Student: The target is a toxin from Rhizobiaceae, with this sequence: MKTLIFAPKATADIDHIYDYTDETWGYNQAEEYTFGIRDFCRALSLGERSGRKIDQIKRGYRALAYGSHFIVYRETPTTISIIRVLHQRMNIGGHL

The starting binder is an antibody Fv: VH: EVTLKESGPALVKPTQTLTLTCTFSGFSLSAKGVLAGWIRQPPGKALEWLANINDEDKKSYNPSLKNRLTISKDTSKNQVVLTMTNMDPVDTATYYCARGELIPFDVWGQGTMVTVSS VL: DIQMTQSPSSLSASVGDRVTITCLASEDIRSLLAWYQQKPGKAPKLLIYAADYLLSGVPSRFSGSGSGTDYTLTISSLQPEDFATYYCQQYRRFPWTFGGGTKVEIK

Folding the sequences together gives this model.
Amino acid sequence: MKTLIFAPKATADIDHIYDYTDETWGYNQAEEYTFGIRDFCRALSLGERSGRKIDQIKRGYRALAYGSHFIVYRETPTTISIIRVLHQRMNIGGHL
Amino acid sequence: EVTLKESGPALVKPTQTLTLTCTFSGFSLSAKGVLAGWIRQPPGKALEWLANINDEDKKSYNPSLKNRLTISKDTSKNQVVLTMTNMDPVDTATYYCARGELIPFDVWGQGTMVTVSS
Amino acid sequence: DIQMTQSPSSLSASVGDRVTITCLASEDIRSLLAWYQQKPGKAPKLLIYAADYLLSGVPSRFSGSGSGTDYTLTISSLQPEDFATYYCQQYRRFPWTFGGGTKVEIK
């Protein structure tokens, strides 16, 4: 089991997703979707899921899809660092 | 490729009801996280949001239009419909449909010009 | 309702200029702000959402910044295809509201 770390920008990404989903869909959908994001992040730390390498965008980075978003992270032997949670329509490279 | 196409009358008389249809291609209105909306723009003026409908059929309306608006969807035809009652010359505008998938409106139709005059 | 005050209403600039457009929200919108570009006779095109999230396919000369009530769109080096009207939009609370627009014209 690896230590799961959220960068400040990843926390802000999740907060923006929550706020938009809460206003547009409601509390239950915002809770469900953002819980799903955090659950996938826990699955990375447990070794239960693995993202694709995205070295062509930024060396050493991986991405795991959840719904309409990519969880962008780095991995060491002891840590999973969640760097960003970015919509699939974004210019991802410009935000790493 | 995702495209949206508005259809409806170009000319409406005052007091009549306007019905506009937006047809989605390359994308399902039933997809989770989908939002469809209507926005209008009077000639030479700013954009004005009218209504939204999401994949769970939650609807939101601009309250300034005093319940003149009804939004609905027909998922079998992949269409969103806007009805606006009691049309007035001040409602003359280009009407756009648009969609987002857990983001704001990232795909827009080309718009349809609706003129309200006697 | 959240009022969006966009300034300037118009500006003239030359190719290569740095252009800055501002939007002021009447209350905190928690960075739930989008920027659109609209060319004459065309539908708006989403450039930026969440104040500074740039969409794929939008040139990197476009950037957004701000928080709370104050937001800015910047074009670092204006290109001929950037002459258009720009709109901000808040999506913090219904009704969703747009700024009055900024027309960017060639000098």
């Amino acid at each position: 089991m690896k230590t799961l770390i959220f960068a400040p920008k990843a926390t802000a990404d999740i907060d923006h997703i929550y706020d938009y989903t809460d206003e547009t869909w409601g509390y239950n959908q915002a809770e469900e979707y953002t819980f799903g994001i955090r659950d996938f992040c826990r699955a990375l730390s447990l070794g239960e899921r693995s993202g694709r390498k995205i070295d062509q965008i930024k060396r050493g980075y991986r991405a795991l899809a959840y719904g309409s978003h990519f969880i962008v992270y780095r991995e060491t032997p002891t840590t999973i660092s969640i760097i960003r949670v970015l919509h699939q329509r974004m210019n991802i490279g410009g935000h790493l | 490729e995702v495209t949206l196409k508005e259809s409806g009358p170009a000319l409406v008389k005052p007091t009549q009801t306007l019905t506009l249809t937006c047809t989605f291609s390359g994308f399902s209105l039933s997809a989770k996280g989908v939002l469809a909306g209507w926005i209008r723009q009077p000639p030479g003026k700013a954009l004005e949001w009218l209504a939204n409908i999401n994949d769970e059929d939650k609807k939101s309306y601009n309250p300034s239009l005093k319940n003149r608006l009804t939004i609905s969807k027909d998922t079998s035809k992949n269409q969103v419909v806007l009805t606006m009652t009691n049309m007035d010359p001040v409602d003359t505008a280009t009407y756009y449909c648009a969609r987002g998938e857990l983001i704001p409106f990232d795909v827009w139709g080309q718009g349809t010009m609706v003129t309200v005059s006697s | 309702d959240i009022q969006m005050t966009q300034s300037p209403s118009s500006l003239s600039a030359s190719v290569g200029d740095r252009v800055t457009i501002t939007c002021l929200a009447s209350e905190d919108i928690r960075s739930l702000l989008a920027w659109y570009q609209q060319k004459p006779g065309k539908a708006p095109k989403l450039l930026i959402y969440a104040a500074d999230y740039l969409l794929s396919g939008v040139p990197s000369r476009f950037s957004g910044s701000g928080s709370g009530t104050d937001y800015t769109l910047t074009i670092s080096s204006l290109q001929p295809e950037d002459f258009a009207t720009y709109y901000c939009q808040q999506y913090r609370r219904f009704p969703w509201t747009f700024g009055g627009g900024t027309k960017v014209e060639i000098k």

How does it sit on the toxin?

Tutor: Every structure and binding verdict here comes from computation, not measurement. Numbering runs sequentially along each chain; antibody residues are marked heavy or light.

The heavy-chain loops gather around the target's helical T24 and W25, with CDR-H3 also reaching target S68, H87 and R89. Light Y91 and W96 rest against target Y20, light R30 pairs with target D19, and CDR-L2 follows the target loop from R89 to N91. This design is our reference until another improves on it.

Student: Is the light F94L design worse at binding than the reference?

Tutor: No, it is predicted to be equivalent. In CDR-L3, phenylalanine lies against target E23 and T24. Leucine gives up that packing but keeps the backbone hydrogen bond to E23, suggesting that the ring adds little. The reference keeps phenylalanine.

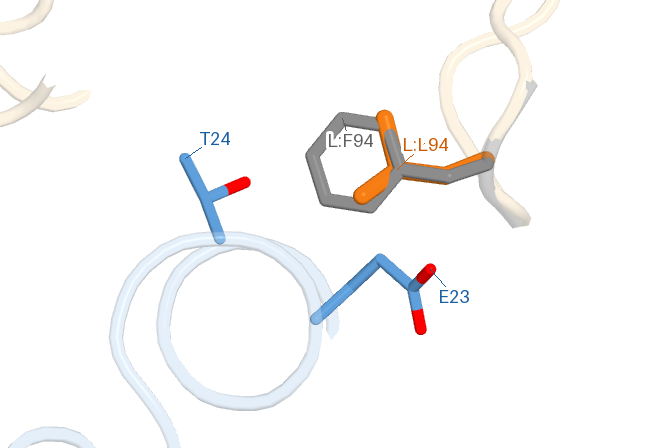
Light F94L is shown near target E23 and T24, with the old side chain gray, the new one orange and target residues blue. Each close-up shows one of several predicted models, with close polar atoms joined by dashes; some don't hold up in repeat predictions, and the text doesn't count them.

Student: Does heavy E56Q leave binding unchanged?

Tutor: Yes, essentially unchanged in the prediction. This CDR-H2 residue still touches target W25, and its new amide donates or accepts a hydrogen bond with target Q29. Elsewhere, light D52 loses its backbone hydrogen bond to target H95. The replacement is not kept.

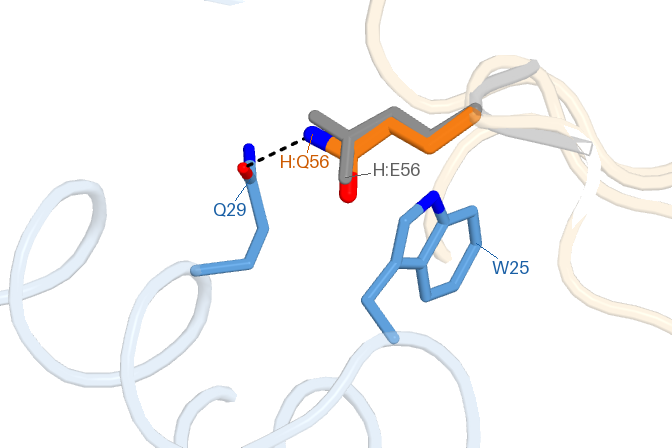
Heavy E56Q is shown with target W25 and Q29.

Student: Any binding penalty from heavy L35V?

Tutor: None is predicted, and no bonus either. Leucine in CDR-H1 reaches target T24 and W25, whereas the shorter valine reaches only T24. That particular contact with W25 seems dispensable, but with nothing gained, leucine stays.

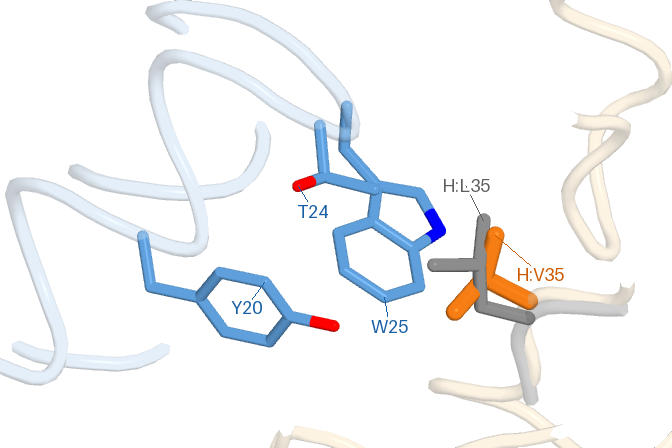
Heavy L35V is shown with target Y20, T24 and W25.

Student: Suppose heavy G33F is introduced. What happens to binding?

Tutor: It is expected to improve. Glycine in CDR-H1 has no side chain and only grazes target W25. Phenylalanine settles against target W25, Q29 and Y33, while heavy L102 gains contact with target T21 and heavy E56 and K58 come away from W25. The ring probably helps by covering an aromatic patch that glycine leaves open. This design becomes the reference.

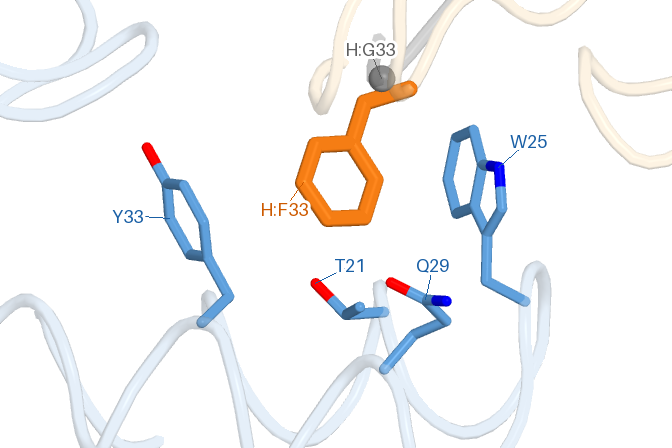
Heavy G33F is shown with target T21, W25, Q29 and Y33.

Student: Does light L54N retain, exceed or fall short of the reference's binding?

Tutor: It retains the predicted binding. This CDR-L2 position hydrogen-bonds to target N91 and H95 through its backbone, which asparagine can do too. It adds packing against H95, while light L32 loses contact with target Y20. Leucine stays.

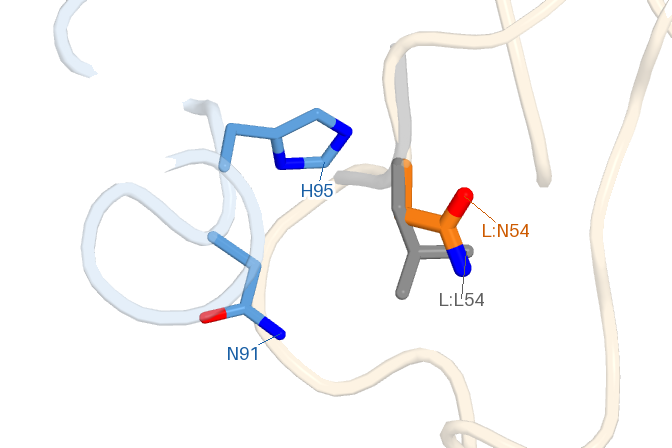
Light L54N is shown with target N91 and H95.

Student: Is the heavy V34Y design a weaker binder than the reference?

Tutor: Yes, it is predicted to be weaker. Both residues merely brush target W25 from CDR-H1. Heavy F33 gains contact with target T21, but heavy E101 loses its hydrogen bond to target S68, and light L32 leaves target Y20. The bulky ring may disturb neighbouring loops without offering a useful contact itself. Valine stays.

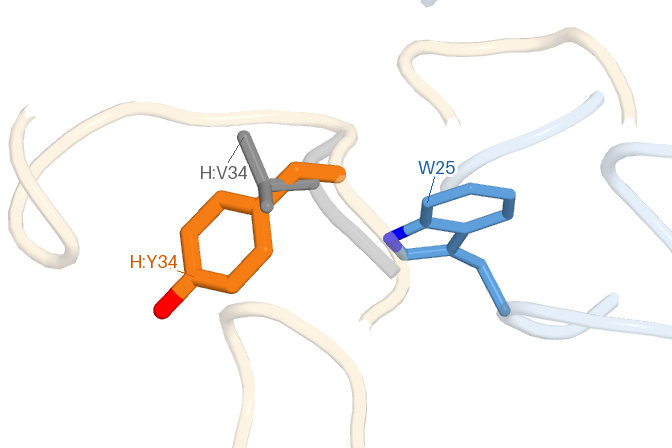
Heavy V34Y is shown with target W25.

Student: Does light Y91W leave binding as it is?

Tutor: No, computed binding goes down. Either ring in CDR-L3 rests against target Y20, but the surroundings shift: light L32 trades target Y20 for H16, heavy L102 gains target S68, and heavy I103 loses target R89. The larger tryptophan may fit less comfortably, though the contacts give no clear cause. Tyrosine stays.

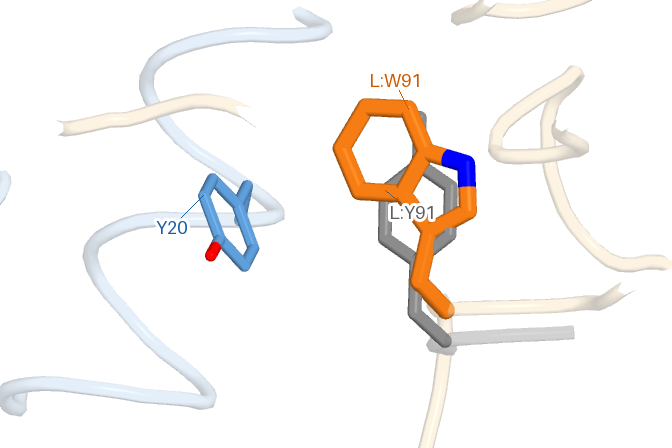
Light Y91W is shown with target Y20.

Student: Any binding penalty from light Y49Q?

Tutor: None; the prediction is a bonus. This framework residue beside CDR-L2 touches target M90 before and after. Elsewhere, light Y53 gains packing against target D13, heavy L102 meets target S68, and light L32 moves from target Y20 to H16.

A slimmer, flexible side chain may let its neighbours settle. However, those L102 and L32 shifts also accompany light Y91W, so they cannot by themselves explain the gain. The new reference carries heavy G33F and light Y49Q.

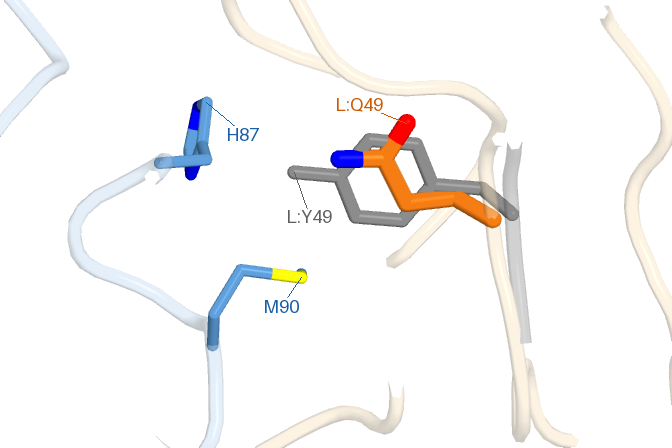
Light Y49Q is shown with target H87 and M90.

Student: Suppose the binder takes light R30L. What happens then?

Tutor: Binding is expected to weaken. Arginine in CDR-L1 forms a salt bridge with target D19. Leucine, shorter and uncharged, hardly reaches D19 or target H16, so the lost charge pair is the likely cause. Arginine stays.

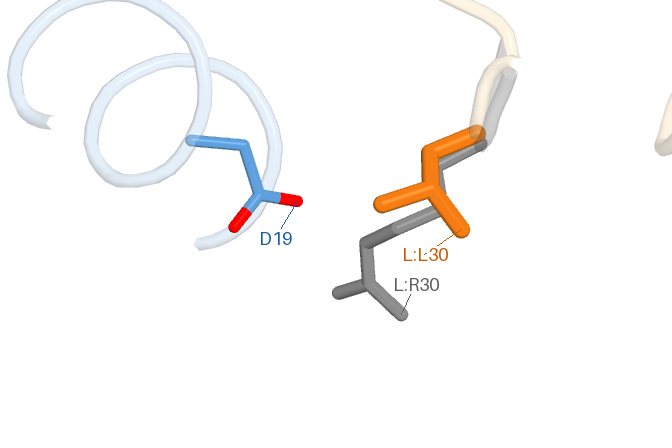
Light R30L is shown with target D19.

Student: With light Q49 now present, does light L54N match, exceed or fall short of the reference?

Tutor: It matches it in modelled binding. The backbone hydrogen bonds to target N91 and H95 persist, and light Y53 gains a hydrogen bond to target R84. In both settings, the backbone seems to matter more than the choice between these side chains. The reference stands.

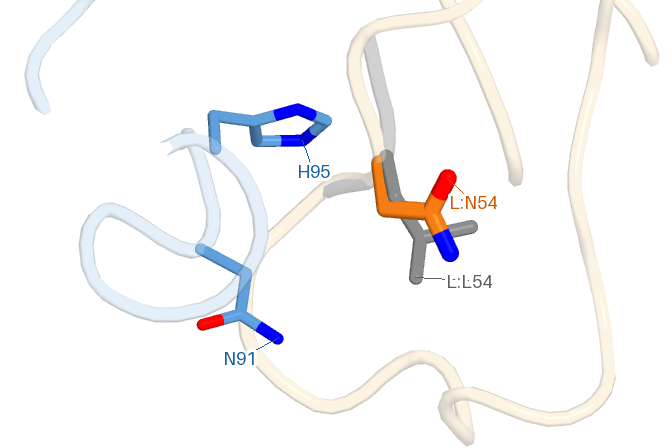
Light L54N is shown beside target N91 and H95.

Student: Is the light R30P design worse at binding than the reference?

Tutor: Yes, it is predicted to be worse. Proline only skims target H16, and the salt bridge to target D19 disappears, as does one the reference makes between light R93 and target E23. Proline may also constrain the loop, but the missing positive charge is what it shares with leucine. Arginine stays.

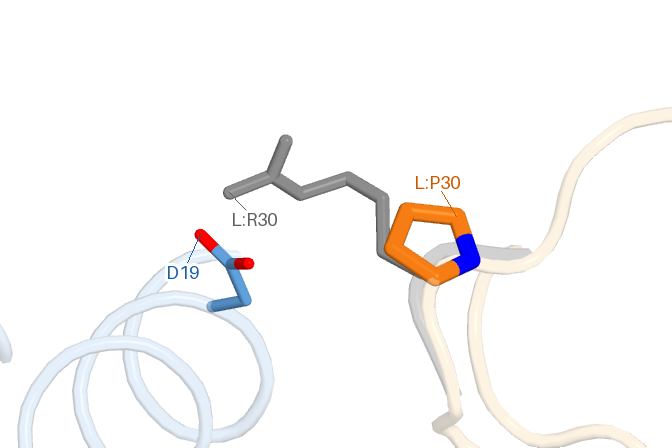
Light R30P is shown with target D19.

Student: Does heavy D55N leave binding unchanged?

Tutor: Yes, computed binding is about the same. Aspartate and asparagine both hydrogen-bond to target W25 from CDR-H2, so the charge appears unnecessary. Heavy I103 gains packing against target M90, and light R30 against target D19, without evident benefit. Aspartate stays.

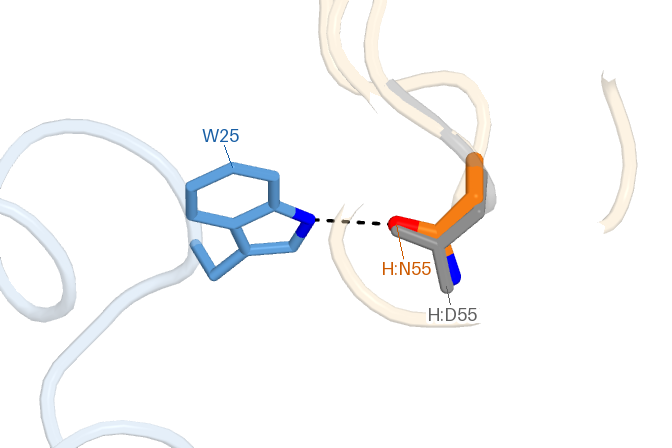
Heavy D55N is shown with target W25.

Student: Any cost to binding from light S56N?

Tutor: None in the prediction, and no gain. This CDR-L2 residue and target R89 share a hydrogen bond between their backbones, which survives the replacement and plausibly explains the tolerance. Serine stays.

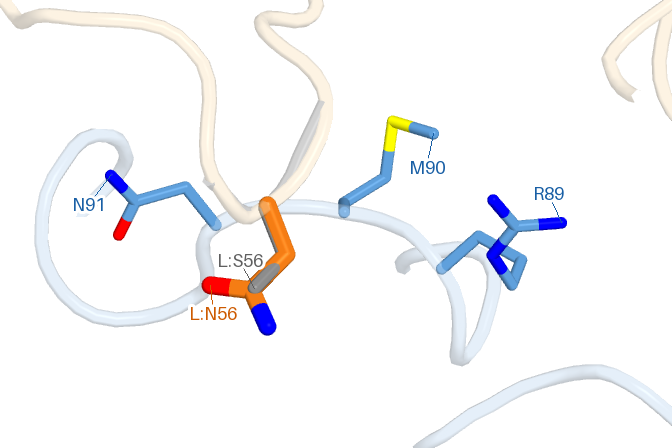
Light S56N is shown with target R89, M90 and N91.

Student: Suppose light R92E is introduced. How does binding respond?

Tutor: It is expected to weaken. Arginine in CDR-L3 has only glancing contact with target D19 and E23, and glutamate only with E23. Yet charges act without touching: a negative group near these acidic residues probably repels them, and neighbouring light R93 loses its salt bridge to E23. Arginine stays.

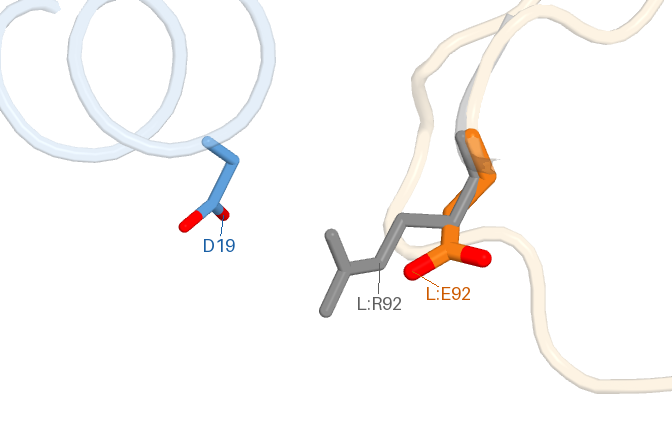
Light R92E is shown with target D19.

Student: Does heavy F33G retain, exceed or fall short of the reference's binding?

Tutor: It falls far short in the prediction. Returning to glycine removes the ring's packing against target W25 and Y33, and heavy L102 loses target T21. Heavy E56 and K58 return to W25 but evidently cannot compensate. This supports the ring's role as an anchor, and phenylalanine stays.

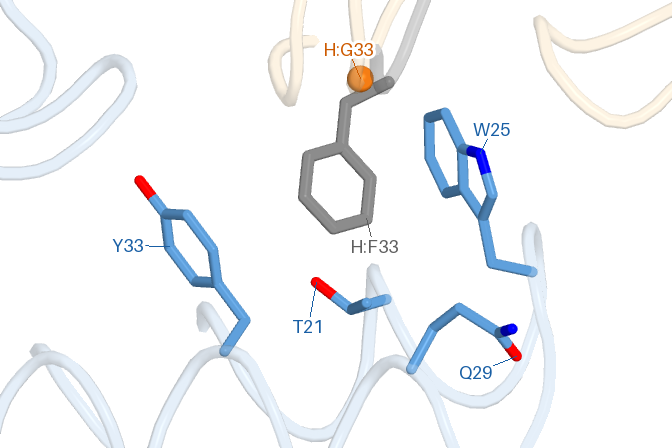
Heavy F33G is shown with target T21, W25, Q29 and Y33.

Student: Is the light Y53E design worse at binding than the reference?

Tutor: No, it is predicted to be better. Tyrosine in CDR-L2 hydrogen-bonds to target D13 and H16 and lies against them, along with target L86 and M90. Glutamate keeps only the M90 packing but forms a salt bridge with target R84. Heavy I103 also gains contact with M90, and light L54 with target H95.

The new charge pair, perhaps helped by that packing, seems to outweigh both the lost contacts and the nearby negative charge of D13. This design becomes the reference.

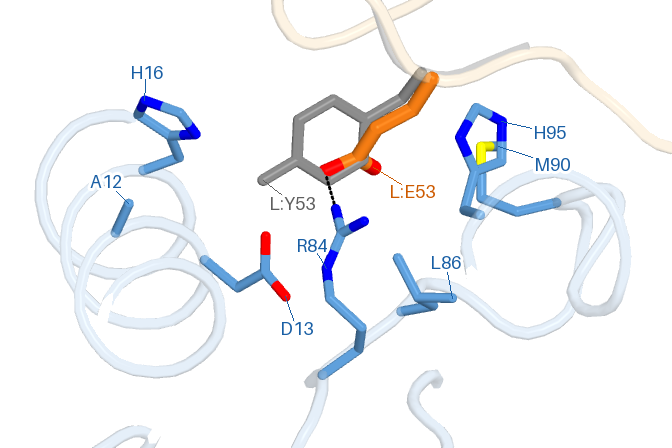
Light Y53E is shown with target residues including D13, H16, R84 and M90.

Student: Does light E53D leave binding unchanged?

Tutor: Yes, modelled binding holds about level. Although shorter, aspartate keeps the salt bridge to target R84 and the contact with target M90, and remains close to target D13. Charge appears to matter more than this difference in length. Glutamate stays.

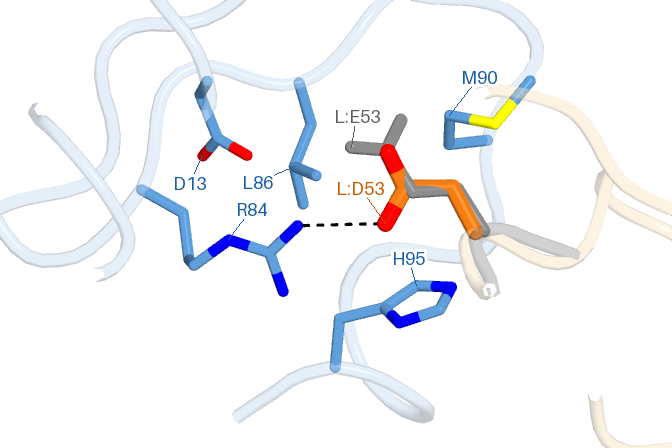
Light E53D is shown with target D13, R84, L86, M90 and H95.

Student: Which design comes out best overall?

Tutor: The one carrying heavy G33F, light Y49Q and light Y53E. Its predicted binding is far better than the starting design's, and its interface is modelled with confidence. Its sequence is: VH: EVTLKESGPALVKPTQTLTLTCTFSGFSLSAKFVLAGWIRQPPGKALEWLANINDEDKKSYNPSLKNRLTISKDTSKNQVVLTMTNMDPVDTATYYCARGELIPFDVWGQGTMVTVSS VL: DIQMTQSPSSLSASVGDRVTITCLASEDIRSLLAWYQQKPGKAPKLLIQAADELLSGVPSRFSGSGSGTDYTLTISSLQPEDFATYYCQQYRRFPWTFGGGTKVEIK

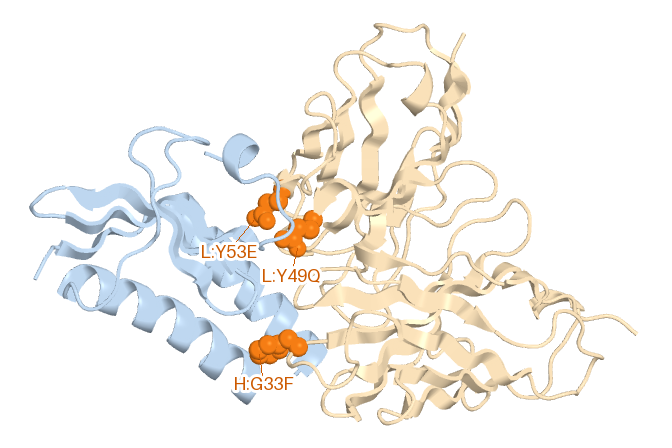
The final complex is shown with the target pale blue, the binder pale orange and the side chains that differ from the start as orange spheres.

Student: What does this target want from a binder?

Tutor: The predictions favor an aromatic ring at heavy 33, against target W25 and Y33; glutamine over tyrosine at light 49, beside target M90; and either acidic side chain at light 53, paired with target R84. Near target D19 and E23 they favor positive charge, with arginines at light 30 and 92 and the light R93 salt bridge intact. Heavy L102 and I103 provide broad hydrophobic contact, though no replacement tests them.

There is some latitude at light 54, 56 and 94, which hydrogen-bond through their backbones, and for conservative replacements at heavy 35, 55 and 56. The predictions argue against glycine at heavy 33, removing or reversing the charges at light 30 and 92, and the added bulk of tyrosine at heavy 34 or tryptophan at light 91.